Interviewer: A phenylalanine on a helix, near a loop bearing a tyrosine, marks this site on Synpcc7942_0865, a nucleotide-binding protein from Synechococcus elongatus.

The target sequence is: MATASSFDVVSDFDQQELVNAVDQARREITNRYDLKDSATTLELTAETLTINTDSEFSLDAVVTLLQTKVAKRNLSLKIFDFGKVETASGNRVRQVITLQRGLSSELAKDLSKQIRDQFKKVQVSIQGDALRVSAKSKDDLQTVIQYLKQQDVPAPLQFTNYR

The starting minibinder, 79 residues long, is: NEELIKVIEKIIEAVEKGDKEKKDKYMYELKDLYEEFYKKYGKKLKPEIHLVYVDVMGEKDPKILIKLLKEMIELIKQQ

The two are predicted to dock like this:
Amino acid sequence: MATASSFDVVSDFDQQELVNAVDQARREITNRYDLKDSATTLELTAETLTINTDSEFSLDAVVTLLQTKVAKRNLSLKIFDFGKVETASGNRVRQVITLQRGLSSELAKDLSKQIRDQFKKVQVSIQGDALRVSAKSKDDLQTVIQYLKQQDVPAPLQFTNYR
Amino acid sequence: NEELIKVIEKIIEAVEKGDKEKKDKYMYELKDLYEEFYKKYGKKLKPEIHLVYVDVMGEKDPKILIKLLKEMIELIKQQ
């Protein structure tokens, strides 16, 4: 009796590693010649990262520093959706970064179409914010994974839940 | 760009001599001059220059700092 194999395509990131990267950034901000007097705050939630600082110059330095800390922890910078730079109370500057988790509906549909177009022997279904890819051959599934790794996708992808 | 390069050179010298007081002084001057340079070029500023500036401001190892400062000089000359 032949059975199908499957895996899921998901987009996620390790929140604790992000917490750690933000903590590293906070520590460095207190010691840097250009930021120590800026009273910069980084407020991290499950959904957003909010930067409040004293100028657009300082904001750009903080963003660059933050991205460096995040990248060194093997987190994708694609998890960040930068909002508009806004004026805040006290002539300060604020920017809200939305943290992107899961495949968007548009991305899920686009990836599903790409997979179906390239691989006639696989089935793809959209499962909420993830994809399920199934086939009779595990070799076919591995080929799909390699294909997706080569694509310039606007989200970090993980391949999980092998069955 | 000449004033900015000269301050960077003074930082290198201060670090080589272990003169923390002069290093601190010139690092604050670097911030002010770099901010003017940053504003002057705006979107035309090569991203590599801003990246190395951020690394300079965070670097604690004097050998690595000198290497970064020398790289910053070369990048500024190419702007």

How do they meet?

Designer: Every structure and outcome here is a model's prediction, and none is measured. The binder's second and third helices cover the target's loop at R32, Y33 and D34 and its helix at F57, D60, T64 and L65. Each candidate is compared with the parent sequence, the best binder so far.

Interviewer: What happens with Y to K at position 38 of the binder?

Designer: It ranks far lower and is dropped. Y38, on helix 2, rests against target F57 and D60 and hydrogen-bonds to D60. With lysine, the model cannot place the binder reliably, which suggests the ring matters in this sequence.

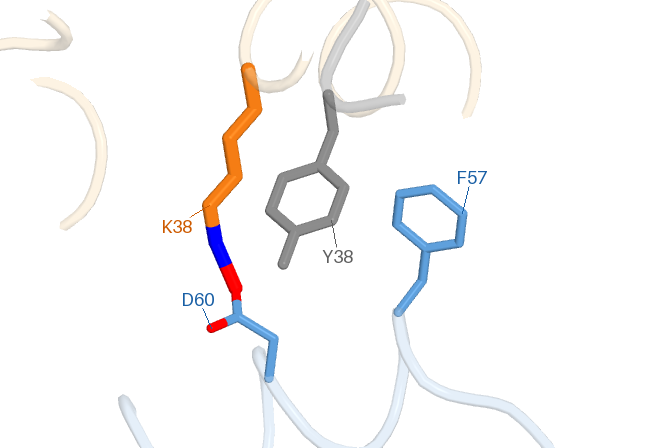
Y to K at position 38 beside target F57 and D60, with the old side chain gray, the new one orange and target residues blue. The close-ups each come from a single predicted structure, whose polar contacts are dashed; the text counts only contacts that most of the models share.

Interviewer: And H to F at position 50?

Designer: That comes out ahead in the prediction and becomes the parent sequence. This helix 3 position gives up a hydrogen bond to target D60, but now touches F57 and A61 as well as D60. The broader nonpolar contact probably repays the loss.

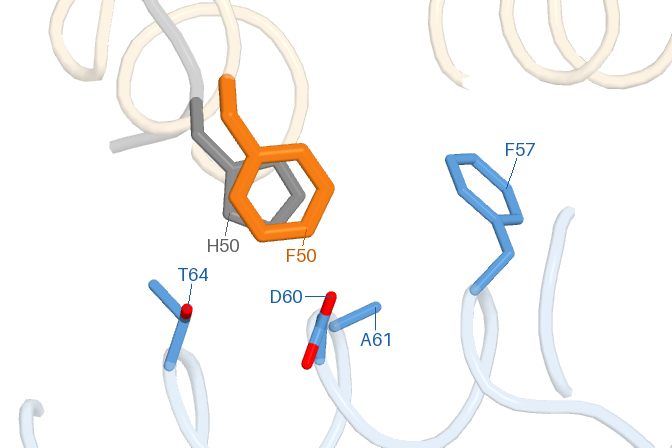
H to F at position 50, with target F57, D60, A61 and T64.

Interviewer: What about E to K at position 35, F to Y at position 37 and Y to K at position 38?

Designer: They rank about level with the parent sequence, which stays. Binder position 35 still meets target F57, and position 37 has no lasting contact. K38 now lies against F57 and forms a salt bridge with D60, so its effect seems to depend on the surrounding sequence. Elsewhere, binder V54 gains target A61, while binder Y28 loses its hydrogen bond to target K36.

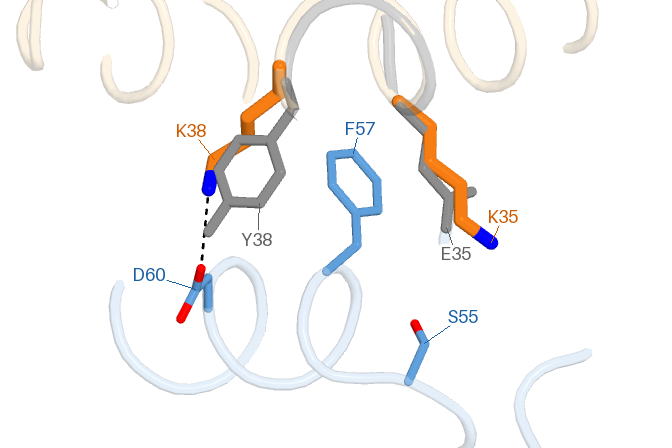
Y to K at position 38 and E to K at position 35, with target S55, F57 and D60.

Interviewer: How does K to E at position 25 fare?

Designer: The prediction hardly moves, and the replacement is not kept. Neither side chain at this helix 2 position steadily reaches the target, which may be why reversing the charge matters little.

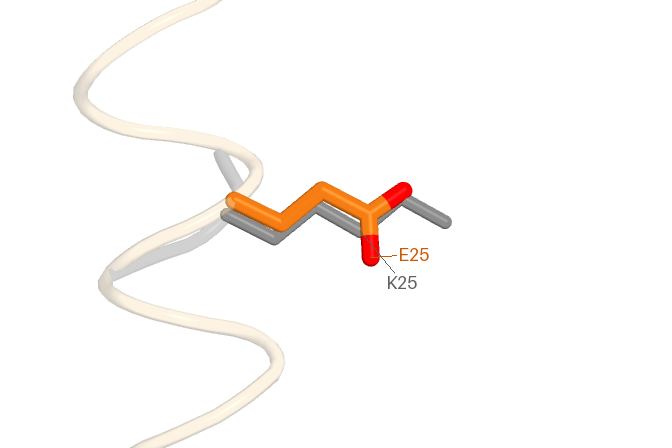
K to E at position 25, with no target residue near enough to draw.

Interviewer: Take E to N at position 9, E to K at position 35, K to N at position 46 and M to L at position 72.

Designer: Together they are expected to hurt, so the parent sequence stands. Position 35 stays against target F57, and binder V54 gains target A61. The other three, in helix 1, a loop and helix 4, have no stable contact before or after. The contacts don't explain the decline.

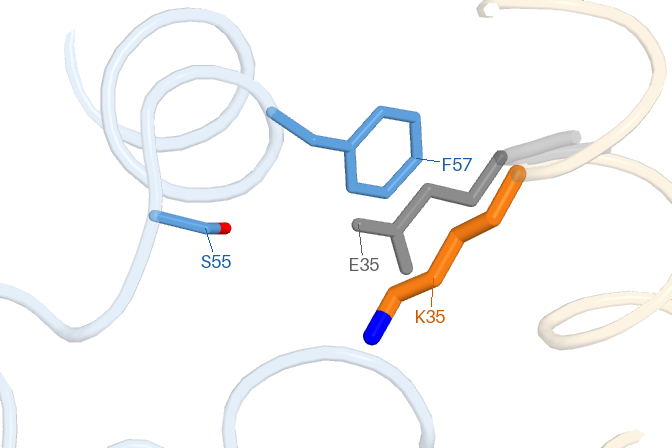
E to K at position 35, with target S55 and F57.

Interviewer: What of K to E at position 25, K to P at position 31, F to H at position 50 and D to L at position 55?

Designer: This candidate ranks slightly higher, and all four carry forward. On helix 2, P31 sits against target D34 as the lysine did, and E25 stays off the interface. On helix 3, H50 keeps target D60 and trades F57 and A61 for T64, while L55 just grazes T68. Binder M57 loses target Y33. The small gain can't be assigned to any one replacement.

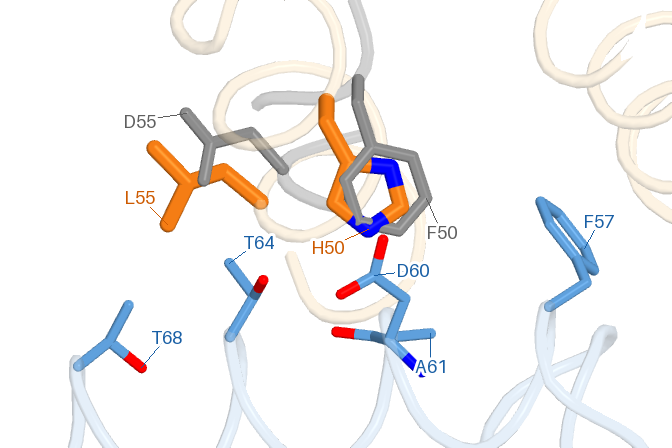
F to H at position 50 and D to L at position 55, with target F57, D60, A61, T64 and T68.

Interviewer: And E to K at position 35, Y to K at position 38 and K to R at position 77?

Designer: That candidate is more likely to bind, by the model, and is the new parent sequence. Both new lysines lie against target F57, and K38 makes a salt bridge with D60 where tyrosine made a hydrogen bond. Lysine plausibly suits this spot because its carbon chain can cover a ring while its tip reaches an acid. R77, on helix 4, has no steady partner. Binder H50 gains a hydrogen bond to target T64, and M57 regains target Y33. Credit belongs to the set.

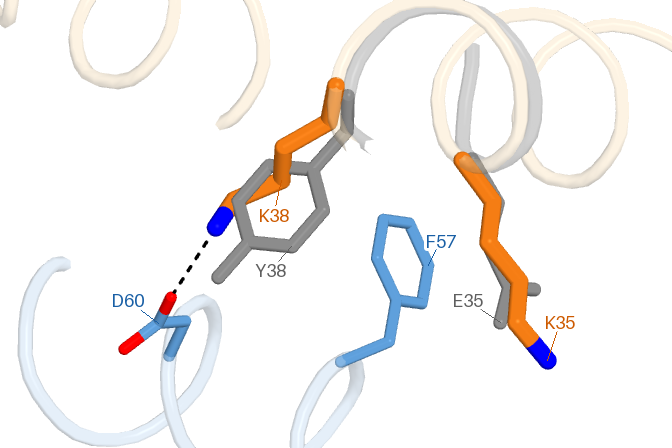
Y to K at position 38 and E to K at position 35, with target F57 and D60.

Interviewer: Consider P to M at position 31, K to W at position 35, V to M at position 54 and K to S at position 60.

Designer: They come out far behind, with no dependable predicted complex, and are discarded. In the parent sequence, P31 meets target D34, K35 meets F57, and the loop residue K60 brushes N31. Binder V54, on helix 3, nestles against target A61, T64 and L65, with a backbone hydrogen bond to R32. Larger side chains may crowd these contacts, though no replacement is isolated.

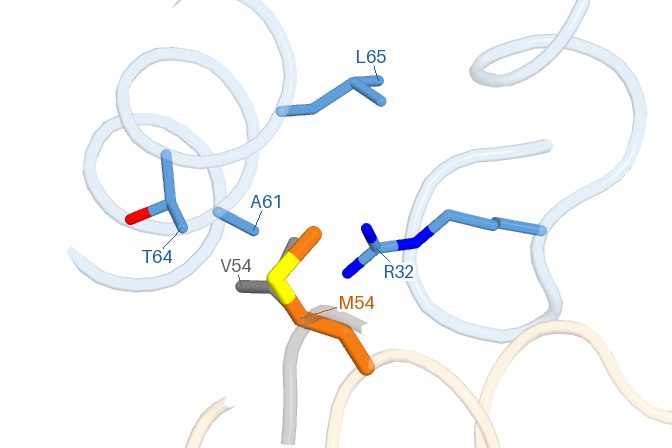
V to M at position 54, with target R32, A61, T64 and L65.

Interviewer: What does Y to K at position 53 do?

Designer: It is expected to hurt badly, so tyrosine stays. From helix 3, Y53 spans target D34 and F57 and hydrogen-bonds to D34. Lysine makes a salt bridge with D34, but loses F57 and brings its positive charge near target R32. Binder M57 also loses target Y33, while H50 gains a hydrogen bond to D60. Lost packing and repulsion probably outweigh the new bonds.

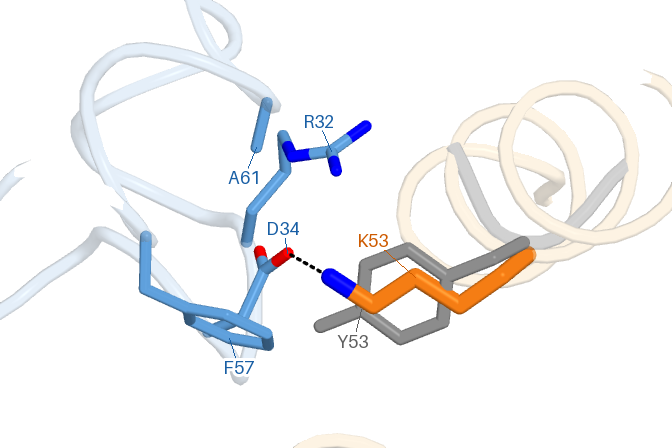
Y to K at position 53, with target R32, D34, F57 and A61.

Interviewer: And G to H at position 58?

Designer: It ranks far lower and is not kept. G58, on helix 3, only skims target E28 and R32, yet with histidine the model settles on no clear arrangement. There may be too little room for a ring.

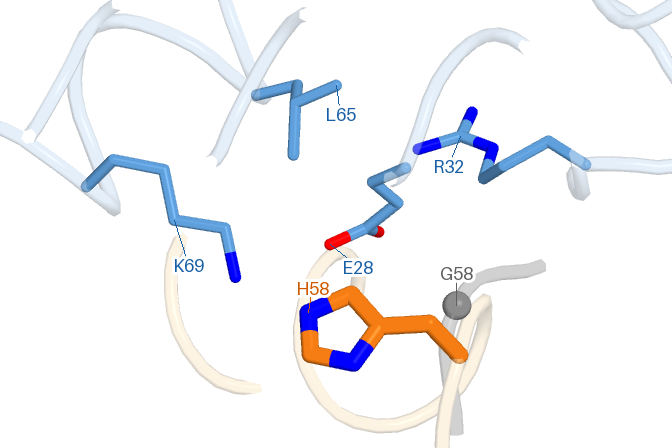
G to H at position 58, with target E28, R32, L65 and K69.

Interviewer: How about K to M at position 35, H to W at position 50 and M to K at position 57?

Designer: By the model, this candidate is much less likely to bind, and it is set aside. Its placement is too uncertain to read. In the parent sequence, K35 touches target F57, H50 hydrogen-bonds to T64 and the backbone of D60, and M57 lies across R32, Y33 and D34. Tryptophan's bulk or a positive charge near R32 could be responsible.

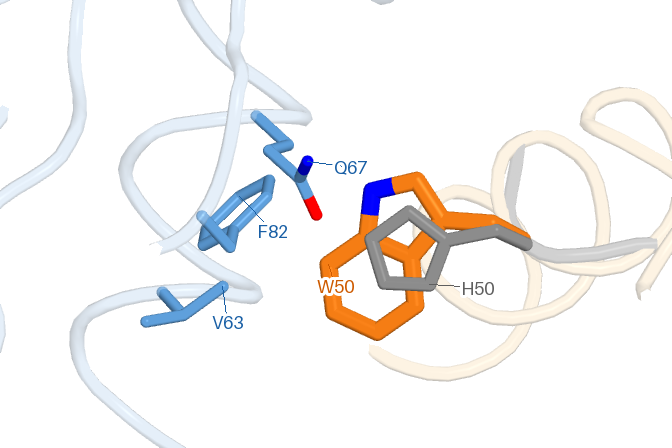
H to W at position 50, with the old binder overlaid on the new pose and target V63, Q67 and F82 drawn.

Interviewer: What follows from M to Y at position 27, K to F at position 35 and G to H at position 58?

Designer: The candidate falls far behind in the prediction, leaving the parent sequence in place. Beforehand, binder M27 leans on target Y33 and K35 on F57; afterwards there is no reliable complex. H58 alone already ranks far lower, so this says little about the other two.

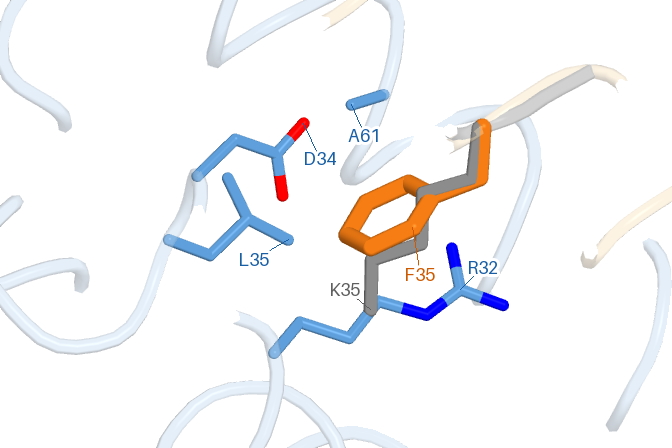
K to F at position 35, with the old binder overlaid on the new pose and target R32, D34, L35 and A61 drawn.

Interviewer: And D to Y at position 24, H to T at position 50 and G to N at position 58?

Designer: They rank much lower, without a trustworthy binding mode, and none is retained. The replacements remove D24, which hydrogen-bonds from helix 2 to target Y33, and H50, which bonds to T64 and D60. Losing those bonds or crowding position 58 might explain it.

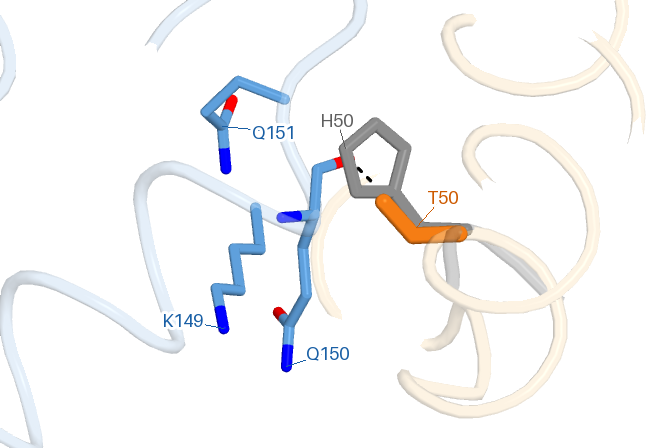
H to T at position 50, with the old binder overlaid on the new pose and target K149, Q150 and Q151 drawn.

Interviewer: What about F to Y at position 37, H to R at position 50 and D to N at position 61?

Designer: That comes out behind in the prediction and is not adopted. R50 forms a salt bridge with target D60 but gives up histidine's packing and hydrogen bonds at D60 and T64, possibly a poor trade. Binder V54 loses target A61, and Y28 gains a hydrogen bond to target K36. Position 37 and loop position 61 make no regular contact, though they could still contribute.

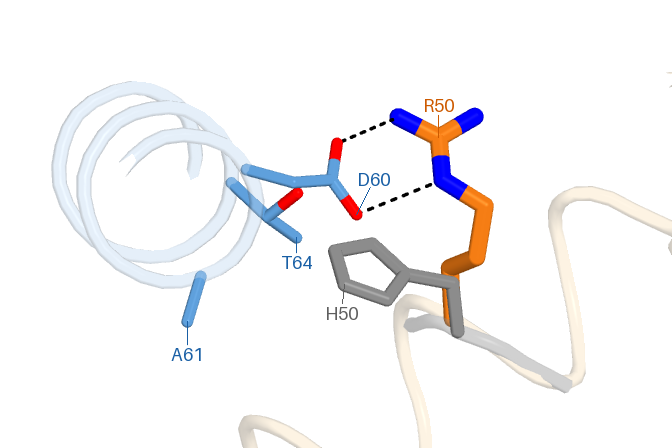
H to R at position 50, with target D60, A61 and T64.

Interviewer: Which candidate is best overall?

Designer: The one carrying E25, P31, K35, K38, L55 and R77. It ranks far higher than the start, and the model is confident of its interface.

Its sequence is: NEELIKVIEKIIEAVEKGDKEKKDEYMYELPDLYKEFKKKYGKKLKPEIHLVYVLVMGEKDPKILIKLLKEMIELIRQQ

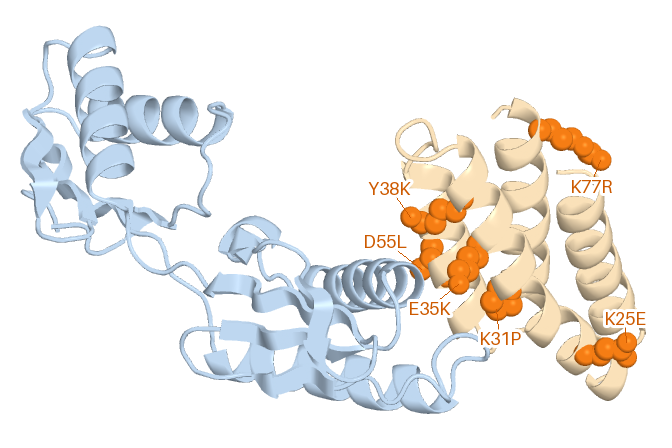
The whole final complex, with the target pale blue, the binder pale orange and side chains that differ from the start as orange spheres.

Interviewer: What does this target want from a binder?

Designer: The predictions favor covering its two aromatic residues while bonding to the nearby acids. Binder D24, M27, Y28 and M57 surround target Y33, and binder Y34, K35, K38 and Y53 surround target F57. Position 53 favors tyrosine over lysine, with a ring for F57 and a hydrogen bond for D34. Position 38 takes tyrosine, or lysine in sequences that also carry K35 and other replacements. Position 50 suits a medium-sized ring, histidine or phenylalanine, and the best candidate keeps a compact nonpolar valine at 54 and glycine at 58.

The predictions argue against bulk at position 58, against positive charge beside target R32, and against giving up packing merely to gain a salt bridge.